# Editing a nanobody against a DNA gyrase inhibitor

The starting design is a 115-residue nanobody that rests all three CDR loops and part of its framework against the DNA gyrase inhibitor of Cronobacter turicensis.

Target: MDYTIEHVLTRKIAGFHLVGPWEKTVPQGFEQLTLWVDNFHIQPQAWLAVYYDNPQQVAPEKLRADTVVEVPADFTLPENSVGVILTDLPGGQYAVARARVENHDFGTPWLAFFTRLHQDVRYQMAARPCFEIYLNDGKRDGYWEIDMYIPVQTSGE

Starting design: QLQLVESGGGLVQAGGSMRLSCAASRNIAYMDVGWHRQAPGKQRELVAKIYVDLTAYADSVKGRFTISRDNTKNTVYLQMNSLKVEDTAVYYCAAIDGDDDKLYWGQGTQVTVSS

Predicted starting complex, target first:
């Protein structure tokens, strides 16, 4: 799996924070997000999932994620945006890889990327969250294309 | 504020073994923890790192060095076998603190390999 190292700008994000097994909570979070986006006529700049935990170390019922859209830096939440978070997704240095996801298997490409990146002794993984950006509508297309982001820092800096 | 303290360095003959320890002031189990070294006149280089159960090594030490950790002691180890004179360096451990996303370093421990 090939990846690039990119300097990424901080993004303003809005959506829903989720706690629980990601195979259940992330799809439900995108359903909530889609309803909010449609009802309030939000103009998404991107659709993202943000992952705060390693599923190999954290029990499924404690896993944290966000389902969000990117919004302009000066965005404010519409009135009655119940339960919607508005926050920053930190910028900085990231390893970025593209994957095609079939059969809802997001886990396999993430594990491959993570394993490949860890072998690269030029970088240590930073503590900022990992995230993915959706490049198409997988419900319509029968597959997802995503960009995966792992925060890194150059070793020795 | 994360504090890291290295120990276990010293003088060893070529072909010998030595184990370094990096003790942390708090839980580092979810951090990418690296051992770096700086030989005289050279830039600091990462030689080994561990994240969860994933390990990686620089080519110059692969097969000779083993990184491991003990989460009950907040400690990361570097087992160094088949030591060579070119392994002579100050060895530092480093980790990124999740609270402030800054790279923290220990003060270092000297390893000297004599022929």
């Amino acid at each position: 799996m090939d990846y690039t190292i990119e300097h990424v700008l901080t993004r303003k994000i809005a959506g829903f924070h989720l706690v629980g097994p990601w195979e259940k909570t992330v799809p439900q979070g995108f359903e909530q997000l889609t309803l909010w986006v449609d009802n309030f006529h939000i103009q998404p700049q991107a659709w993202l999932a943000v992952y705060y935990d390693n599923p190999q170390q954290v029990a499924p019922e404690k896993l944290r994620a966000d389902t969000v859209v990117e919004v302009p830096a000066d965005f404010t939440l519409p009135e009655n945006s119940v339960g919607v978070i508005l926050t920053d997704l930190p910028g900085g240095q990231y390893a970025v890889a593209r994957a095609r996801v079939e059969n809802h298997d997001f886990g396999t490409p993430w594990l491959a990327f993570f394993t490949r990146l860890h072998q690269d002794v030029r970088y240590q993984m930073a503590a900022r969250p990992c995230f993915e950006i959706y490049l198409n509508d997988g419900k319509r297309d029968g597959y997802w294309e995503i960009d995966m982001y792992i925060p890194v820092q150059t070793s020795g800096e | 504020q994360l504090q890291l303290v290295e120990s276990g360095g010293g003088l060893v003959q070529a072909g010998g073994s030595m184990r370094l320890s990096c003790a942390a002031s708090r839980n580092i189990a979810y951090m990418d923890v690296g051992w770096h070294r700086q030989a005289p006149g050279k830039q600091r280089e990462l030689v080994a790192k561990i994240y969860v159960d994933l390990t990686a090594y620089a080519d110059s030490v692969k097969g000779r060095f083993t990184i491991s950790r003990d989460n009950t002691k907040n400690t990361v180890y570097l087992q160094m076998n088949s030591l060579k004179v070119e392994d002579t360096a100050v060895y530092y451990c480093a980790a990124i603190d999740g609270d402030d996303d800054k790279l923290y370093w220990g003060q270092g421990t000297q390893v000297t390999v004599s022929s």

Numbering runs sequentially along each chain, without an antibody scheme. Every structure and binding outcome here is computed, not measured.

The binder's Lys49, Leu54 and Ala56 gather around His118 on a target helix, while its Asp32, His36 and Ile96 meet Gln124 on a target strand. In CDR3, Asp101 forms a salt bridge with target Arg128.

Each design is made from the template, the best design so far, and compared with it.

## Aspartate 101 to glutamine

What happens on changing aspartate 101 to glutamine in CDR3?

Result: The design underperforms in silico and is set aside. Asp101 pairs with target Arg128 and hydrogen-bonds to the backbone of target Ala127. Neutral glutamine cannot keep the salt bridge, which may be why no reliable pose emerges on this template.

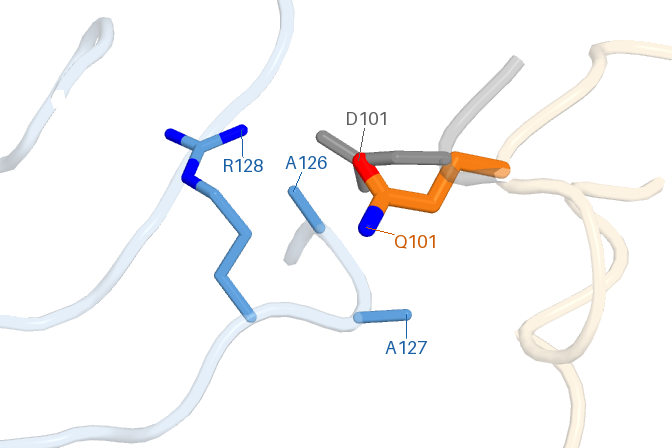
Aspartate 101 (gray) to glutamine (orange), with target Ala126, Ala127 and Arg128 in blue. Dashes in these pictures mark polar contacts in a single prediction; a bond that most other predictions lack is treated as absent in the text.

## Isoleucine 50 to histidine

How does isoleucine 50 to histidine, in CDR2, fare?

Result: This is expected to be a weaker binder, so the template stays. Ile50 only grazes target His118, yet the histidine design cannot be placed with confidence. So faint a contact does not explain the loss.

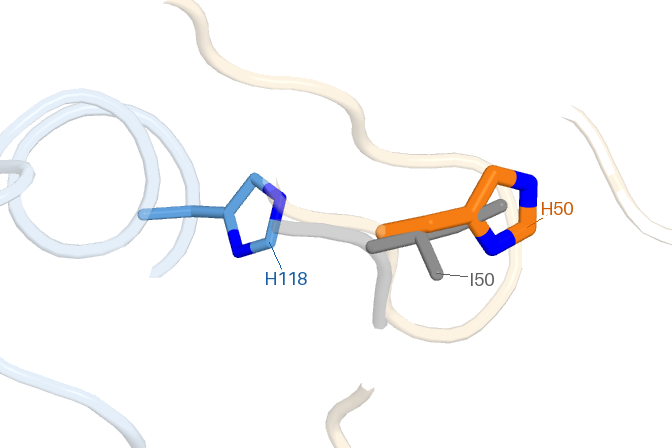
Isoleucine 50 to histidine, with target His118.

## Alanine 58 to aspartate

What does alanine 58 to aspartate do in CDR2?

Result: The design performs about the same in silico and is not adopted. Either side chain just brushes target Val121. New hydrogen bonds from CDR1 to target Gln57 may offset packing lost at target Gln124, Met125 and Gln153.

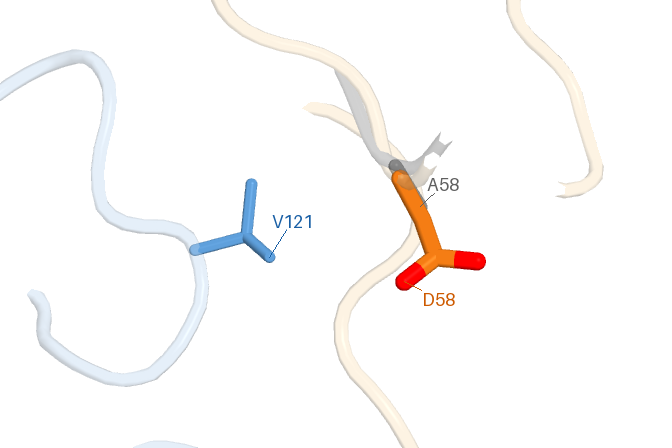
Alanine 58 to aspartate, with target Val121.

## Valine 52 to phenylalanine

What follows from changing valine 52 to phenylalanine in CDR2?

Result: Predicted binding is about level, and valine stays. Val52 lies against target Gln57, but the phenylalanine design has no dependable pose, so whether the ring fits there is uncertain.

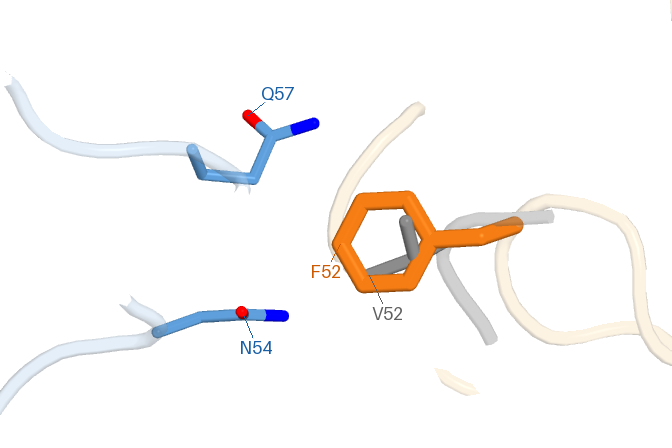
Valine 52 to phenylalanine, with target Asn54 and Gln57.

## Isoleucine 96 to valine, aspartate 99 to serine, aspartate 101 to glutamine, leucine 103 to glutamate

How do these four CDR3 edits fare together?

Result: The modelled interface improves, and this design becomes the template. The pose shifts. Val96 keeps isoleucine's contacts with target Gln124 and Ala126 and trades Gln153 for Met125. Where Asp99 has no steady partner, Ser99 hydrogen-bonds to the backbone of target Asn54 and, through its own backbone, to target Arg64. Gln101 gives up the salt bridge, and Glu103 only skims target Gln153, where leucine packs.

Gln101, unfavorable alone, is thus tolerated in this company, but no single edit can take the credit.

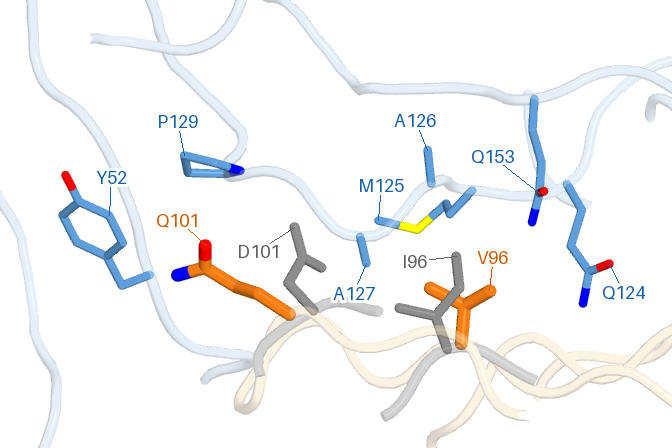
Isoleucine 96 to valine and aspartate 101 to glutamine, the old binder laid onto the new pose, with target residues including Gln124, Met125, Ala126 and Ala127.

## Glycine 98 to isoleucine

What is the effect of glycine 98 to isoleucine in CDR3?

Result: The design outperforms the template in silico by a wide margin and replaces it. Gly98 hardly reaches target Tyr52, whereas Ile98 presses against target Met125, and binder Ser99 gains a hydrogen bond to target Asp53. A branched hydrocarbon suits methionine's nonpolar side chain, and replacing glycine may also steady the loop.

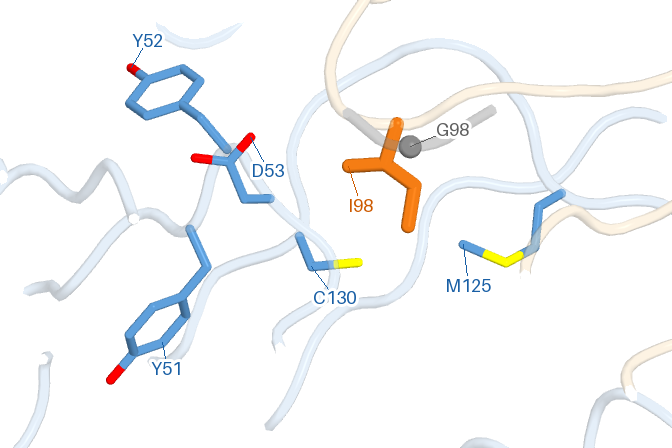
Glycine 98 to isoleucine, with target residues including Tyr52, Asp53 and Met125.

## Aspartate 32 to glycine, isoleucine 98 to glycine, serine 99 to aspartate, glutamate 103 to serine

What do these edits to CDR1 and CDR3 do in combination?

Result: The modelled interface deteriorates sharply, and none is kept. In the template, binder Asp32 and Ile98 both touch target Met125, while Ser99 and Glu103 hydrogen-bond to target Asp53 and Gln153, respectively. With all four replaced, no trustworthy pose appears, and their separate effects are unknown.

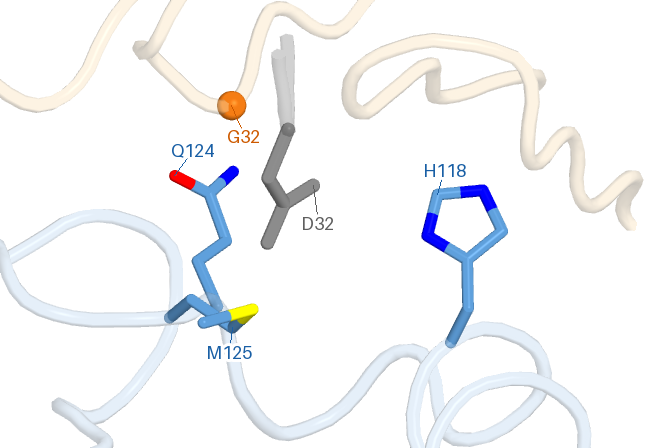
Aspartate 32 to glycine, with target His118, Gln124 and Met125.

## Tyrosine 51 to tryptophan

How does the design respond to tyrosine 51 to tryptophan in CDR2?

Result: It is expected to be a weaker binder, so tyrosine stays. Binder Tyr51 hydrogen-bonds to target Asn54 and Gln56 and leans on His118. Tryptophan lies against target Phe114 and His118 but makes neither bond, suggesting that a larger ring does not make up for the hydroxyl.

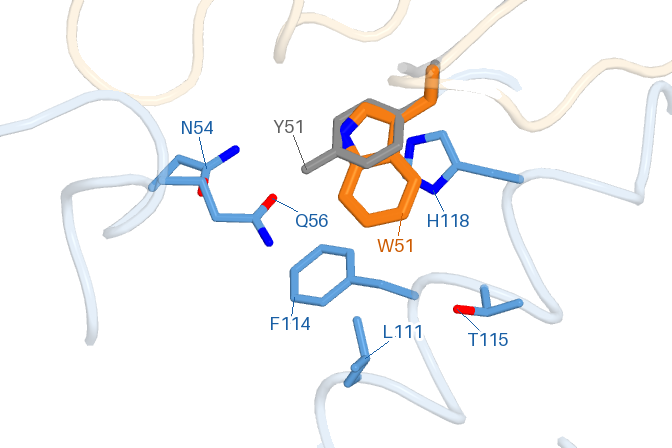
Tyrosine 51 to tryptophan, with target residues including Asn54, Gln56, Phe114 and His118.

## Aspartate 32 to tryptophan

What comes of aspartate 32 to tryptophan in CDR1?

Result: The design outperforms in silico and becomes the template. Asp32 touches target His118, Gln124 and Met125, with hydrogen bonds to the latter two. Trp32 instead packs against target Phe114 and Met125. Covering these nonpolar side chains with a large ring probably outweighs the lost bonds, including one from binder His36 to target Gln124.

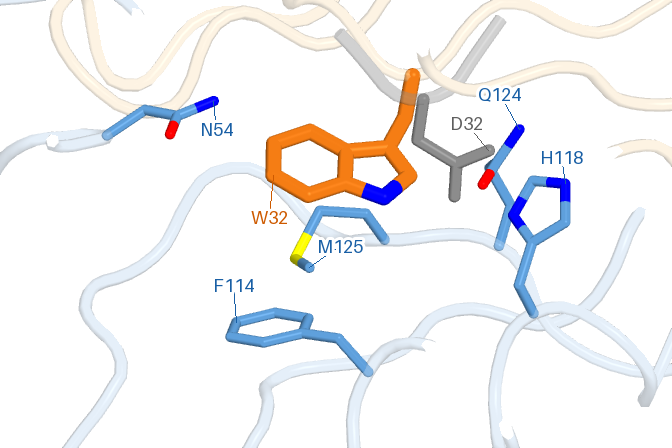
Aspartate 32 to tryptophan, with target residues including Phe114, His118, Gln124 and Met125.

## Glycine 34 to serine

Where does glycine 34 to serine, in CDR1, leave the design?

Result: The modelled interface is about as good as before, and glycine stays. Ser34 turns a marginal contact with target Gln124 into a hydrogen bond. Losses elsewhere may cancel this, as binder Leu46 loses its bond to target Ser155 and binder Ala56 its packing against target Gln119.

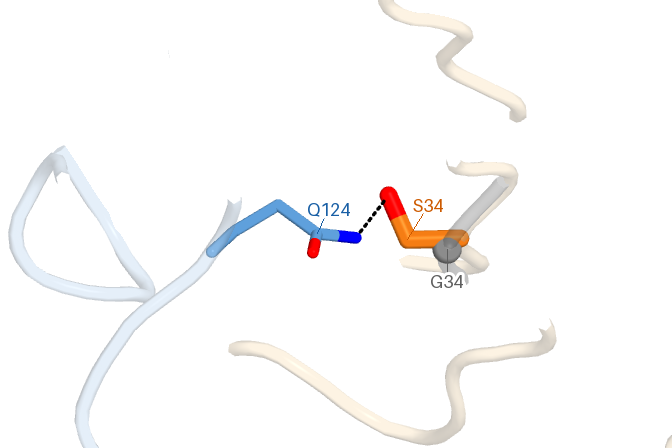
Glycine 34 to serine, with target Gln124.

## Alanine 56 to serine

How does alanine 56 to serine, in CDR2, turn out?

Result: The design underperforms heavily in silico and is dropped. Ala56 sits against His118 and Gln119 of the target helix, and the serine design finds no reliable pose. An added hydroxyl may be hard to accommodate in this close contact.

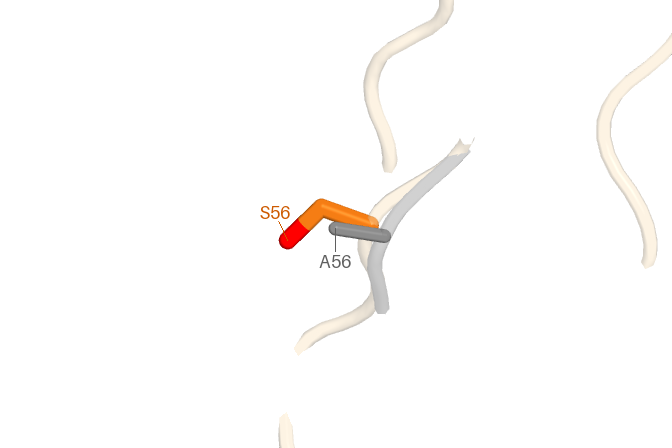
Alanine 56 to serine, the old binder laid onto the new pose.

## Tryptophan 32 to aspartate, valine 96 to isoleucine, serine 99 to aspartate, glutamine 101 to aspartate

What happens when these CDR1 and CDR3 positions return to their starting residues?

Result: This is expected to be a much weaker binder, and the template stands. The edits replace Trp32 and Val96, which both meet target Met125, along with Ser99, the partner of target Asp53, and the loosely engaged Gln101. The pose becomes uncertain even though binder Ile98 remains, and no one edit can be blamed.

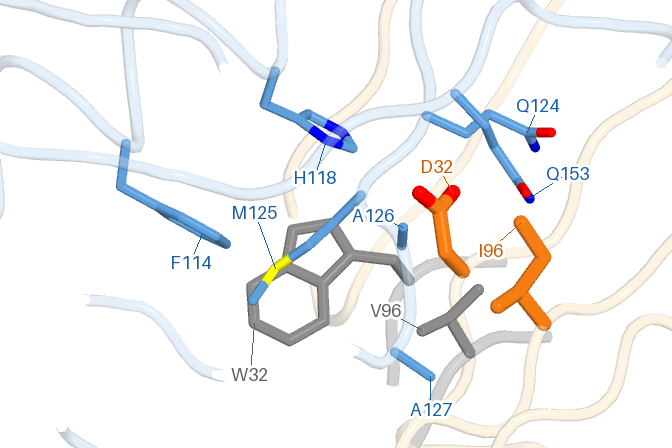
Tryptophan 32 to aspartate and valine 96 to isoleucine, with target residues including Phe114, Met125 and Ala127.

## Serine 99 to tryptophan

What does serine 99 to tryptophan do in CDR3?

Result: The modelled interface deteriorates greatly, so serine stays. Ser99 bonds to target Asp53 through its hydroxyl and to target Arg64 through its backbone. Tryptophan gives no convincing pose, perhaps because it is too bulky for this polar spot.

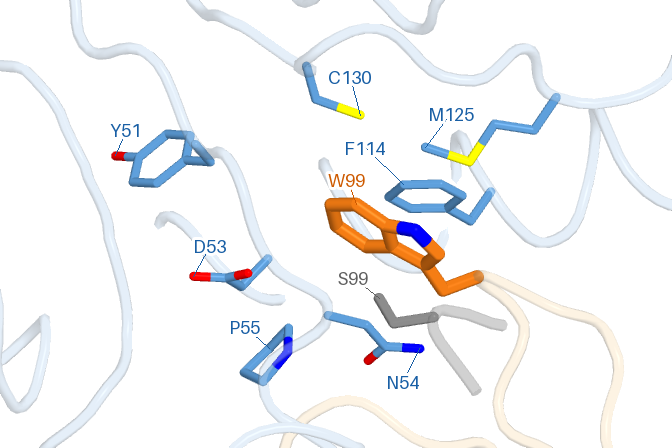
Serine 99 to tryptophan, the old binder laid onto the new pose, with target residues including Asp53, Asn54 and Met125.

## Isoleucine 50 to histidine on the current template

How does isoleucine 50 to histidine fare now that CDR1 and CDR3 have changed?

Result: The design underperforms severely in silico and is discarded. Ile50 still has only a glancing contact with target His118, and histidine again leaves the pose unresolved. Isoleucine may support the nanobody's own structure, though the contacts cannot show this.

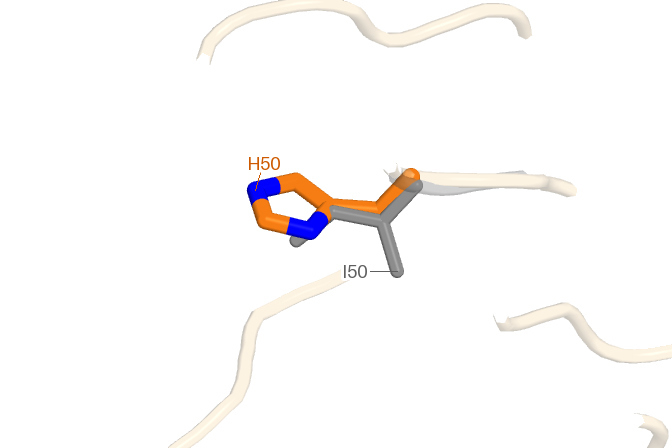
Isoleucine 50 to histidine, the old binder laid onto the new pose.

## Tyrosine 51 to threonine

What is the outcome of tyrosine 51 to threonine in CDR2?

Result: A far weaker binder is expected, and tyrosine is retained. Thr51 packs against target Phe114 and His118 and hydrogen-bonds to the latter, but the bonds to target Asn54 and Gln56 disappear. Tryptophan loses the same bonds, which suggests that tyrosine's reach to this target loop matters.

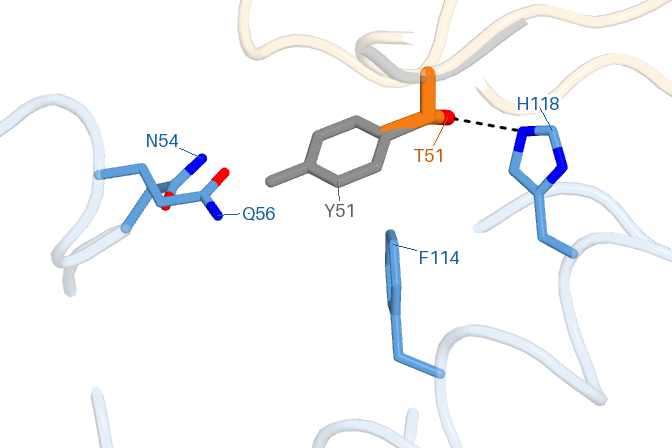
Tyrosine 51 to threonine, with target Asn54, Gln56, Phe114 and His118.

## Serine 99 to glutamate

How does serine 99 to glutamate, in CDR3, compare with the template?

Result: The modelled interface deteriorates markedly, and the edit is dropped. Ser99 donates a hydrogen bond to target Asp53, whereas the longer, negatively charged glutamate would probably repel that residue. No dependable pose is available to check this.

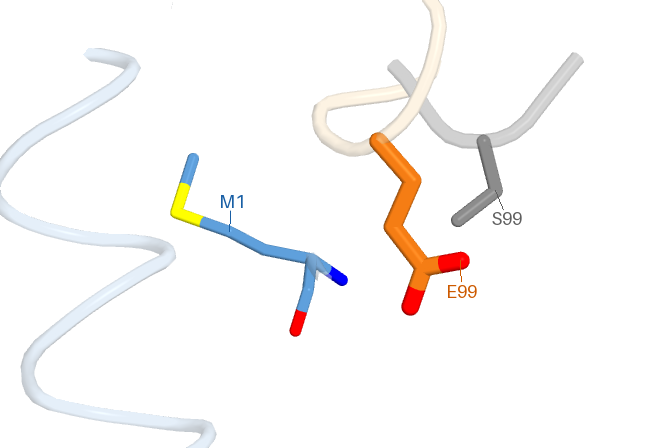
Serine 99 to glutamate, the old binder laid onto the new pose, with target Met1.

## Tryptophan 32 to valine, lysine 49 to phenylalanine, alanine 56 to leucine, tyrosine 57 to serine

What is the joint effect of these CDR1 and CDR2 edits?

Result: The design underperforms by a large margin in silico and is not kept. Phenylalanine cannot reproduce the hydrogen bonds from Lys49 to the target backbone at His118, Asp120 and Tyr123. Valine offers target Phe114 and Met125 less surface, and leucine may crowd the target helix, while binder Tyr57 has only a faint contact with target Val121 to lose. The pose is uncertain, and the effects cannot be separated.

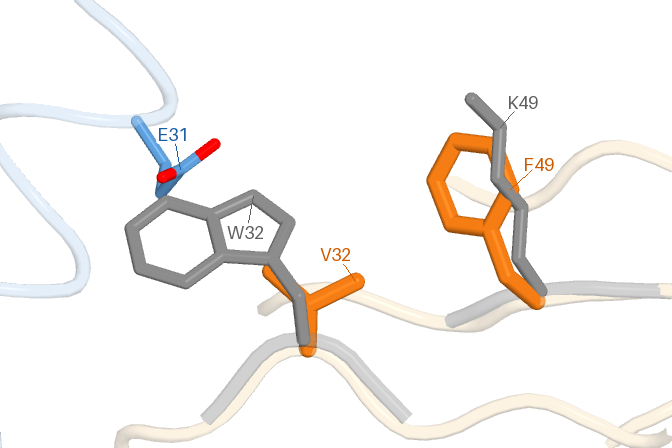
Lysine 49 to phenylalanine and tryptophan 32 to valine, the old binder laid onto the new pose, with target Glu31.

## The best design

The best design arises when aspartate 32 to tryptophan joins the earlier Val96, Ile98, Ser99, Gln101 and Glu103 in the binder. It is expected to be a much stronger binder than the start, and its interface is predicted with confidence.

Final design: QLQLVESGGGLVQAGGSMRLSCAASRNIAYMWVGWHRQAPGKQRELVAKIYVDLTAYADSVKGRFTISRDNTKNTVYLQMNSLKVEDTAVYYCAAVDISDQKEYWGQGTQVTVSS

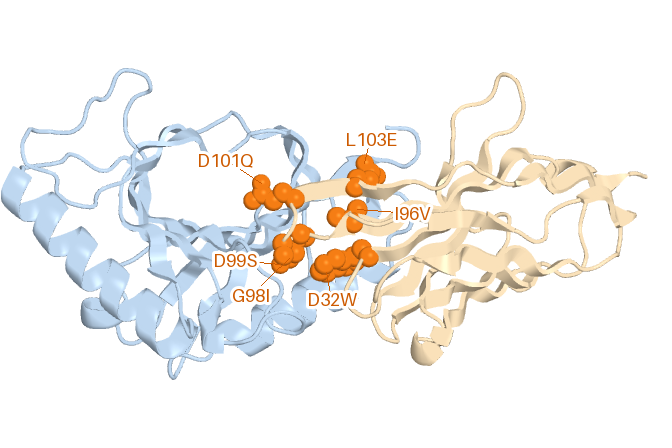
The whole final complex, with the target pale blue, the binder pale orange and side chains that differ from the start as orange spheres.

## What this target wants from a binder

The predictions favor nonpolar cover for target Met125 and Phe114. Binder Trp32 supplies a large ring that meets both, and Val96 and Ile98 add branched side chains around the methionine. Of these, Trp32 and Ile98 each help as single edits.

Around that patch, they favor well-placed polar groups: binder Tyr51 reaching target Asn54 and Gln56, and a small, neutral Ser99 beside target Asp53. Binder Lys49 bonds to the target backbone near the helix end, though it is never edited alone. Against the helix itself, a small nonpolar Ala56 is preferred on the binder.

The predictions argue against bulk or negative charge at binder position 99, tryptophan or threonine at 51, serine at 56 and histidine at 50, even though that last position scarcely meets the target. An extra hydrogen bond, as from binder Ser34, need not bring a predicted gain.